User: The target is a TetR family transcriptional regulator from Actinomycetes, possibly one domain of it: MPRIDAPTIAEHRAHRRRVLLDAARALLVENPHEAPSLTAVAARAGLPRSSVYEYFPSAKDMLLELVQEVLPNWSRRVNAAMDAAGTPGEKVLAYATANLRLVAEGEHALATALIQSVPGDQVDASTQLMHDQMSQPLCAAVEQLGVPDPATTARLISSVVYTASRMIEDGAETSAVDARVRELLAPFLLGHV

The starting design is a 63-residue minibinder: MTRRDRRQARAALRALREIGDAEALELARLFEAGEIDVDTFRRKFLAYVAFFGYPAYDEVMRQ

Co-folded model of the target and the binder:
Amino acid sequence: MPRIDAPTIAEHRAHRRRVLLDAARALLVENPHEAPSLTAVAARAGLPRSSVYEYFPSAKDMLLELVQEVLPNWSRRVNAAMDAAGTPGEKVLAYATANLRLVAEGEHALATALIQSVPGDQVDASTQLMHDQMSQPLCAAVEQLGVPDPATTARLISSVVYTASRMIEDGAETSAVDARVRELLAPFLLGHV
Amino acid sequence: MTRRDRRQARAALRALREIGDAEALELARLFEAGEIDVDTFRRKFLAYVAFFGYPAYDEVMRQ
Repeated sequence: MPRIDAPTIAEHRAHRRRVLLDAARALLVENPHEAPSLTAVAARAGLPRSSVYEYFPSAKDMLLELVQEVLPNWSRRVNAAMDAAGTPGEKVLAYATANLRLVAEGEHALATALIQSVPGDQVDASTQLMHDQMSQPLCAAVEQLGVPDPATTARLISSVVYTASRMIEDGAETSAVDARVRELLAPFLLGHV
Repeated sequence: MTRRDRRQARAALRALREIGDAEALELARLFEAGEIDVDTFRRKFLAYVAFFGYPAYDEVMRQ
């Protein structure tokens, strides 16, 4: 039976890097309007301030790594929910529900806060990637419905999801909003099997 | 501020007023009052519209 040795230096560093990123995420979720300092992150993680600089040269470097984790994760979760669904109409409903769940978890507020903090030359690339990753799968599913104007249909559906997301961020109960979105969209989406 | 920056800011202001919710109108107000600079305004706008395939993203980036 192989023995489990103490973590390697690389494993130990990876763990502490993860702990720091989790602390930064938590601080941003708690206060989305203020990027956390490395000092605040160290304190939250239970680590000395000096040790944080071993992992991140600046707060901007730390926040850039977070944005590169958060944005692809959002797209991955939405696409996984869509891929698990059967029909194109079910994929569009899964898209809507997955987005509302991510919003309810604070992921939109987190991503918005992160975009405020990244270097300026990363803003366009990050937001463009997110925009394309979100719009392309929705458009593809709507095209599979066989409706007369899939582009317009996808835009209208996006507007419903956006409005629902704003309601959730303003304090509406997530399951109630999701139920209304489903009531509005499902007769159309599931009637086009 | 470049000509492109001015065109994008005008398009973003139009889009925010058409969206018309409290957050969108506050962002437009902050920029027009000079309380935030064009870079901050642009970042907030793009983050606001990128996540849901919102058509305003395409309109502004096309400028």

Where does it sit?

Advisor: Mainly, its third and fourth helices and their connecting loop lie against a largely helical site. The target offers nonpolar side chains there, including Trp74, Ile115 and Met130, alongside charged Asp124, Arg155 and Arg166. All structures and outcomes here are computed, with each verdict resting on a predicted interface rather than an experiment.

User: What do the binder replacements A50M and F52H do?

Advisor: Ala50 in helix 3 touches target Thr127, while loop residue Phe52 nestles among target residues including His108, Val161 and Tyr162. The mutant is far less likely to bind, by the model, so the start remains the incumbent, the best design so far. No reliable pose emerges. Crowding by methionine or the polarity of histidine could be responsible.

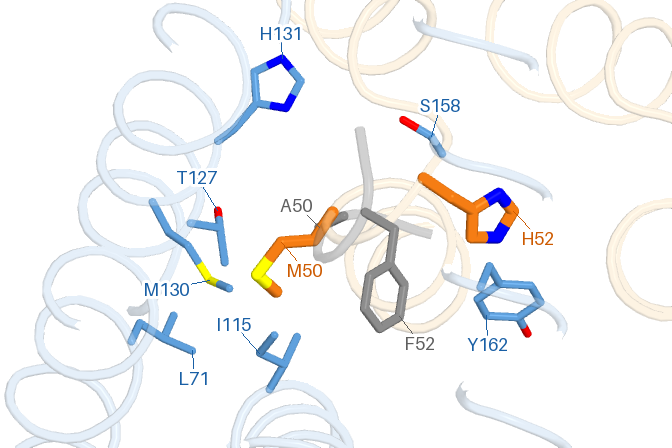
A50M and F52H, with old side chains gray, new ones orange, and target residues, including Thr127 and Tyr162, blue. In every panel, a dashed line is a polar contact in that particular model; the text goes by what most predictions agree on, which may be fewer bonds.

User: What about K44F?

Advisor: Lys44 in helix 3 only grazes target Gln116. This mutant underperforms badly in silico. It cannot be placed with confidence, which so slight a contact does not explain.

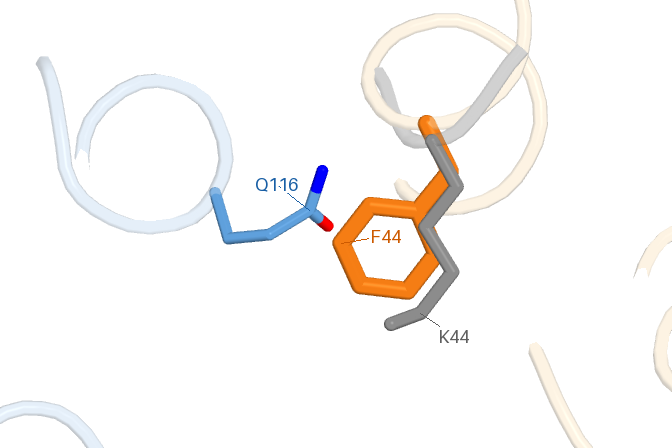
K44F near target Gln116, overlaid on the incumbent's pose.

User: And Y48V?

Advisor: Tyr48 in helix 3 rests against target Tyr162 and hydrogen-bonds to it. The replacement is computed to be strongly unfavorable, leaving no dependable pose. Valine probably lacks the reach, and its side chain cannot form that bond.

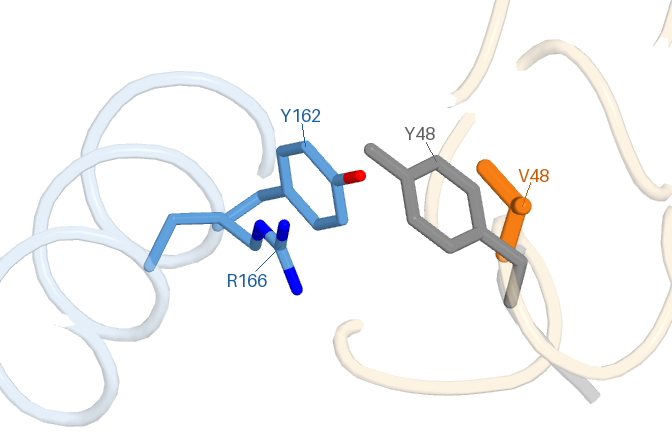
Y48V beside target Tyr162 and Arg166.

User: How do I19L, Y48K and A50V fare together?

Advisor: Ile19 in helix 1 brushes target Tyr162, the partner of binder Tyr48, and Ala50 meets target Thr127. The mutant is superior by the score and becomes the incumbent. Leu19 now packs against target Tyr162, and Lys48 keeps the hydrogen bond despite the like charge of target Arg166 nearby. Val50 reaches target Met130 as well as Thr127. Elsewhere, binder Glu18 gains a salt bridge to target Arg155, while binder Arg43 loses some bonds to the target backbone. Fuller nonpolar packing may help, but no replacement can be credited alone.

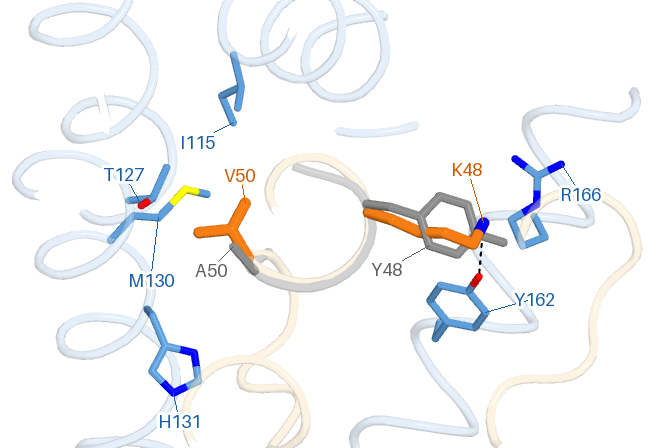
A50V and Y48K with target Thr127, Met130, Tyr162 and Arg166.

User: What happens with L46I and A47S?

Advisor: In helix 3, Leu46 skims target Ile115, Asp124 and Thr127, and Ala47 sits against target Thr112, Ile115 and Gln116. The prediction is about level, so neither is kept. Ile46 settles against target Thr127 and Ser47 adds a hydrogen bond to target Gln116, without evident net benefit.

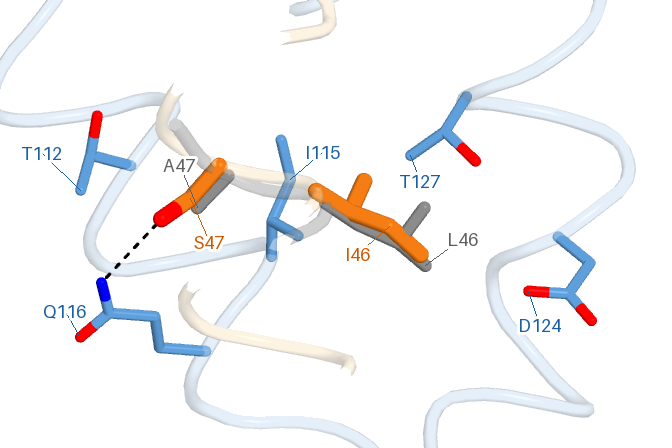
L46I and A47S near target Thr112, Gln116 and Thr127.

User: And P55D?

Advisor: Pro55 in helix 4 leans on target Arg155. The mutant outperforms the incumbent in silico and takes its place. Asp55 forms a salt bridge with that arginine, which binder Glu18 gives up, and binder Tyr54 gains a hydrogen bond to target Tyr95. Charge pairing is the likely benefit, though removing proline may also let the helix adjust.

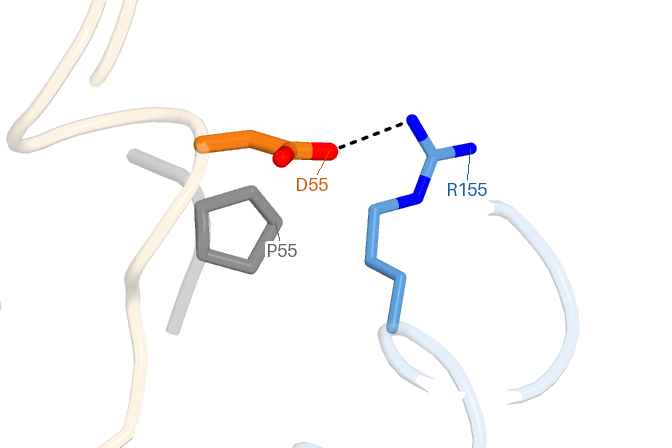
P55D beside target Arg155.

User: What of R43Q, K44Q and L46H?

Advisor: Arg43 in helix 3 hydrogen-bonds to the backbone of target Gln116 and touches target Pro119. Lys44 meets the same glutamine, while Leu46 makes only glancing contacts. The combination is far inferior by the score, with no trustworthy pose. Losing the arginine's contacts may contribute, but the effects are entangled.

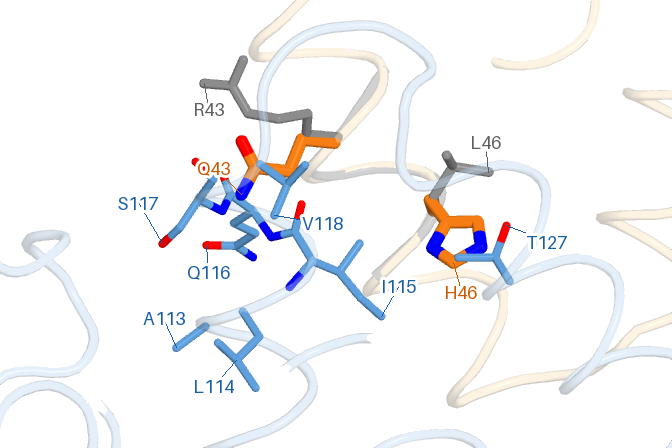
R43Q and L46H overlaid on the incumbent's pose, near target Ile115, Gln116 and Thr127.

User: How about E23L with R43F?

Advisor: Glu23 in helix 2 pairs with target Arg166, and Arg43 bonds to the backbone of target Gln116. By the model, binding becomes much less likely, and the placement is uncertain. Neither nonpolar side chain can supply those polar interactions, a plausible cause.

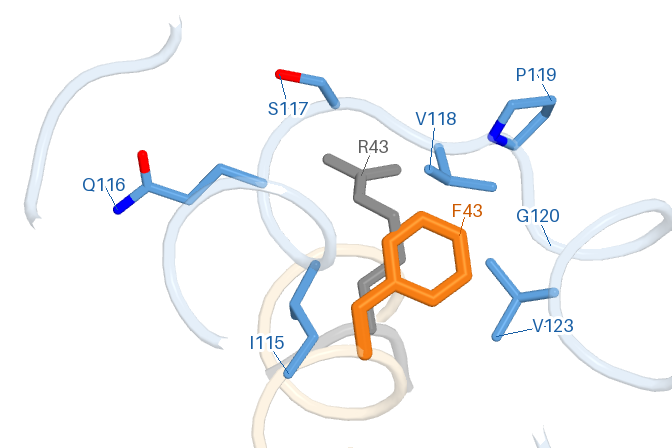
R43F near target Gln116 and Pro119.

User: What does K44F do on the present incumbent?

Advisor: Here Lys44 lies against target Gln116. The change is computed to be highly unfavorable. No convincing pose results, so the contacts offer little explanation.

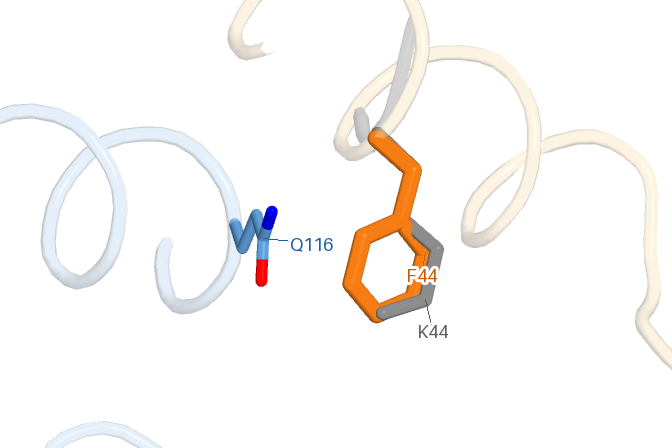
K44F laid onto the incumbent's pose beside target Gln116.

User: And R42P with L46F?

Advisor: Arg42 in helix 3 forms a salt bridge with target Asp124, which Leu46 lightly touches. The mutant underperforms by a wide margin in silico. Neither new residue holds a steady target contact, and binder Tyr54 loses its bond to target Tyr95. Proline removes the charge pair and may distort the helix, though phenylalanine could also be at fault.

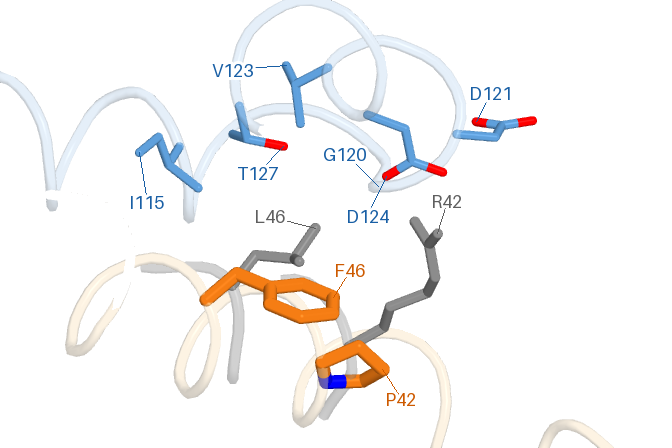
R42P and L46F near target Ile115, Asp124 and Thr127.

User: What follows from K44R, L46T and A47L?

Advisor: Lys44 and Ala47 both meet target Gln116, with the alanine also against target Thr112 and Ile115, while Leu46 is scarcely engaged. This mutant is markedly inferior by the score and has no reliable pose. Leucine may be too large for the alanine's space, although the other replacements cloud that reading.

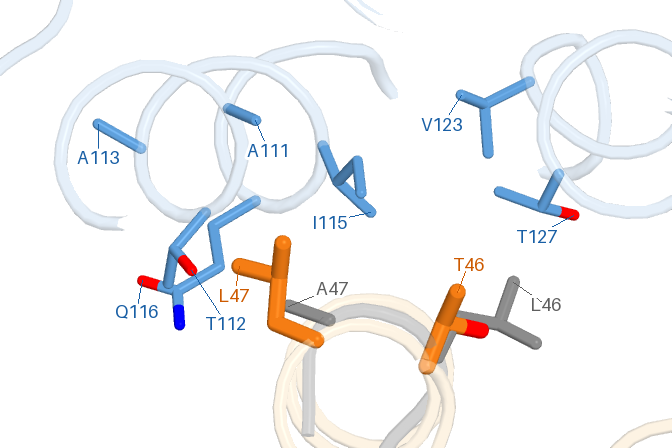
A47L and L46T overlaid on the incumbent's pose, near target Thr112, Ile115 and Gln116.

User: What about D39N?

Advisor: Asp39 in helix 3 hydrogen-bonds to the backbone of target Gly120. The replacement is computed to be roughly neutral and is not kept. Asn39 makes no lasting contact, suggesting the bond is dispensable.

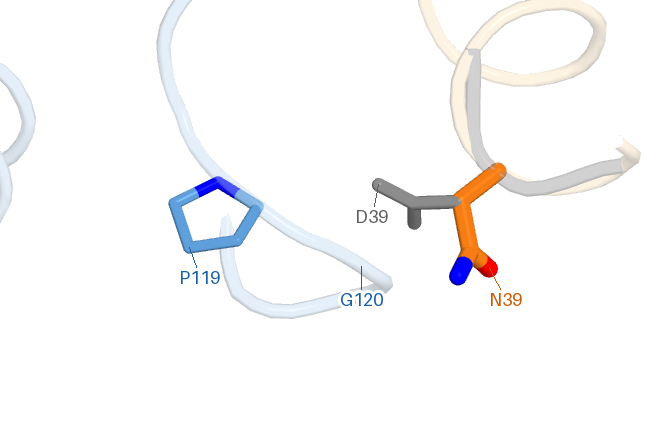
D39N beside target Pro119 and Gly120.

User: And R42K, V50Q and Y57Q?

Advisor: Arg42 pairs with target Asp124, and Val50 touches target Thr127, Met130 and His131. Tyr57 in helix 4 lies along target Thr127, Gln128 and His131, adding hydrogen bonds. The model rates this mutant far less likely to bind and cannot settle its position. The glutamines probably substitute poorly for nonpolar and aromatic surfaces, but no single cause is isolated.

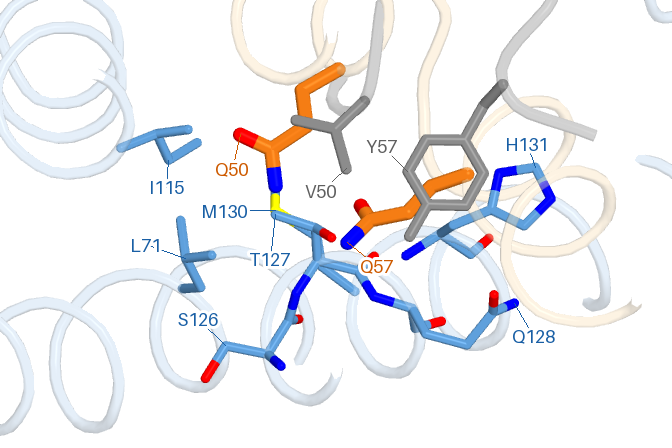
V50Q and Y57Q overlaid on the incumbent's pose, near target Thr127, Met130 and His131.

User: What does R43Q do alone?

Advisor: Arg43 contacts target Gln116 and Pro119. The mutant underperforms in silico, though less severely than the combination containing it. Gln43 bonds instead to the backbone of target Ile115 and Val118, while binder Asp39 and Tyr54 lose hydrogen bonds. The shorter side chain may seat the binder less well.

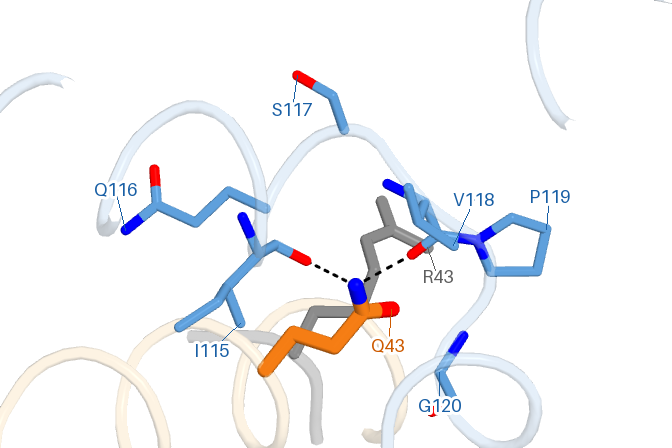
R43Q with target Ile115, Gln116, Val118 and Gly120.

User: How do E23R, F52W and M61F fare?

Advisor: Glu23 pairs with target Arg166, Phe52 touches target Asn99, Val161 and Tyr162, and Met61 in helix 4 meets target Asp124. The score is essentially unchanged, and the incumbent stays. Trp52 reaches further, to target Trp74 and His108, and hydrogen-bonds to target Asn99. However, Arg23 faces a like charge and Phe61 loses steady contact, so gains and losses may cancel.

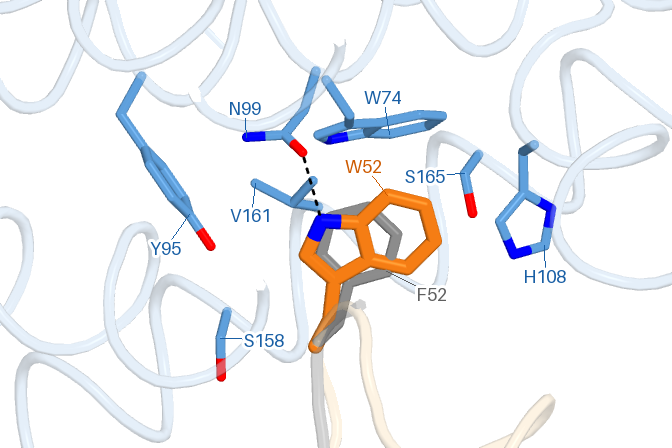
F52W among target Trp74, Asn99, His108 and Val161.

User: What about K44F with A47S?

Advisor: Lys44 touches target Gln116, and Ala47 touches target Thr112, Ile115 and Gln116. The pair is computed to be favorable, and this mutant becomes the incumbent. Phe44 lies against that glutamine while Ser47 hydrogen-bonds to it, and binder Glu18 regains its bridge to target Arg155. K44F alone does badly, and A47S is neutral alongside L46I on an earlier incumbent, so the two may cooperate. Perhaps serine holds the glutamine where the ring can cover it.

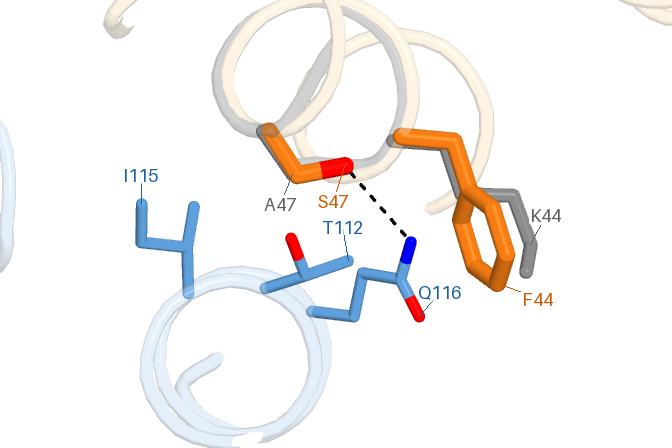
K44F and A47S with target Thr112, Ile115 and Gln116.

User: And S47L?

Advisor: Ser47 fits against target Thr112 and Ile115 while bonding to target Gln116. The mutant is greatly inferior by the score, with no credible pose. Leucine removes the hydroxyl and probably overfills a space that accepts alanine or serine.

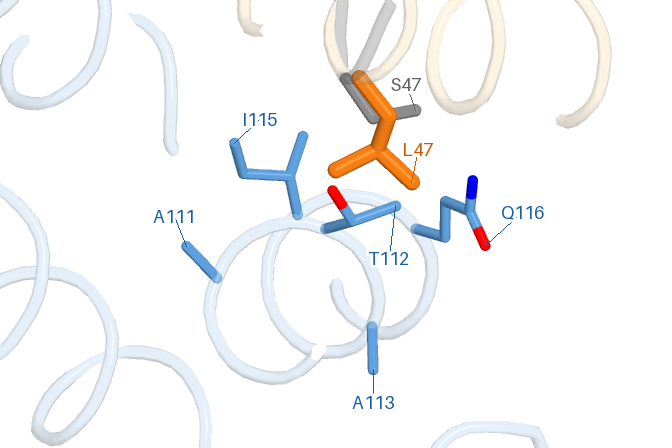
S47L laid onto the incumbent's pose, near target Thr112, Ile115 and Gln116.

User: What do V50T, F51M and F52M do?

Advisor: Val50 meets target Thr127 and Met130. In the loop, Phe51 sits among target Leu71, Trp74, Ala111 and their neighbors, and Phe52 rests on target Val161 and Tyr162. In silico, the mutant underperforms heavily, and its placement is unresolved. Flexible methionines may fill these spaces less well than rings, and threonine adds polarity, but their shares cannot be separated.

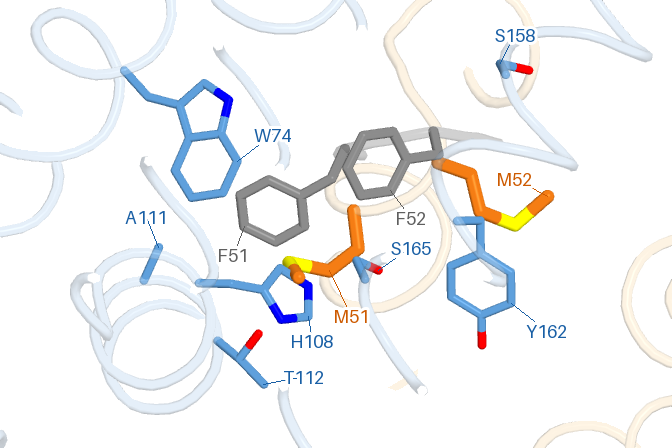
F51M and F52M overlaid on the incumbent's pose, near target Trp74, His108 and Tyr162.

User: Which design is best overall?

Advisor: The one carrying I19L, K44F, A47S, Y48K, A50V and P55D. By the model, it is far more likely to bind than the start, and its interface is confidently predicted.

Its sequence is: MTRRDRRQARAALRALRELGDAEALELARLFEAGEIDVDTFRRFFLSKVVFFGYDAYDEVMRQ

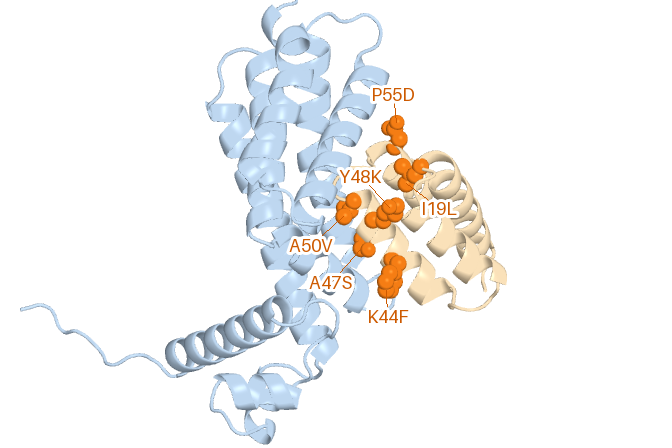
The final complex, with the target pale blue, the binder pale orange and side chains that differ from the start as orange spheres.

User: What does this target want from a binder?

Advisor: The predictions favor aromatic rings at binder positions 51 and 52, facing the region around target Trp74 and Tyr162, with a compact nonpolar residue at 50. Binder Tyr54 and Tyr57 extend that surface and add hydrogen bonds, though neither is tested alone. Around target Gln116, they favor arginine at binder position 43 and a small residue at 47, with Phe44 only in the company of Ser47. Binder position 48 appears to need a long side chain that can hydrogen-bond to target Tyr162. Opposite charges complete the interface, with binder Asp55 suited to target Arg155 and binder Arg42 to target Asp124.

The predictions disfavor leucine at 47, valine at 48 and glutamine at 43. Less certainly, since these come only in combinations, they also argue against proline at 42, polar residues at 50 and trading the loop's rings for methionines.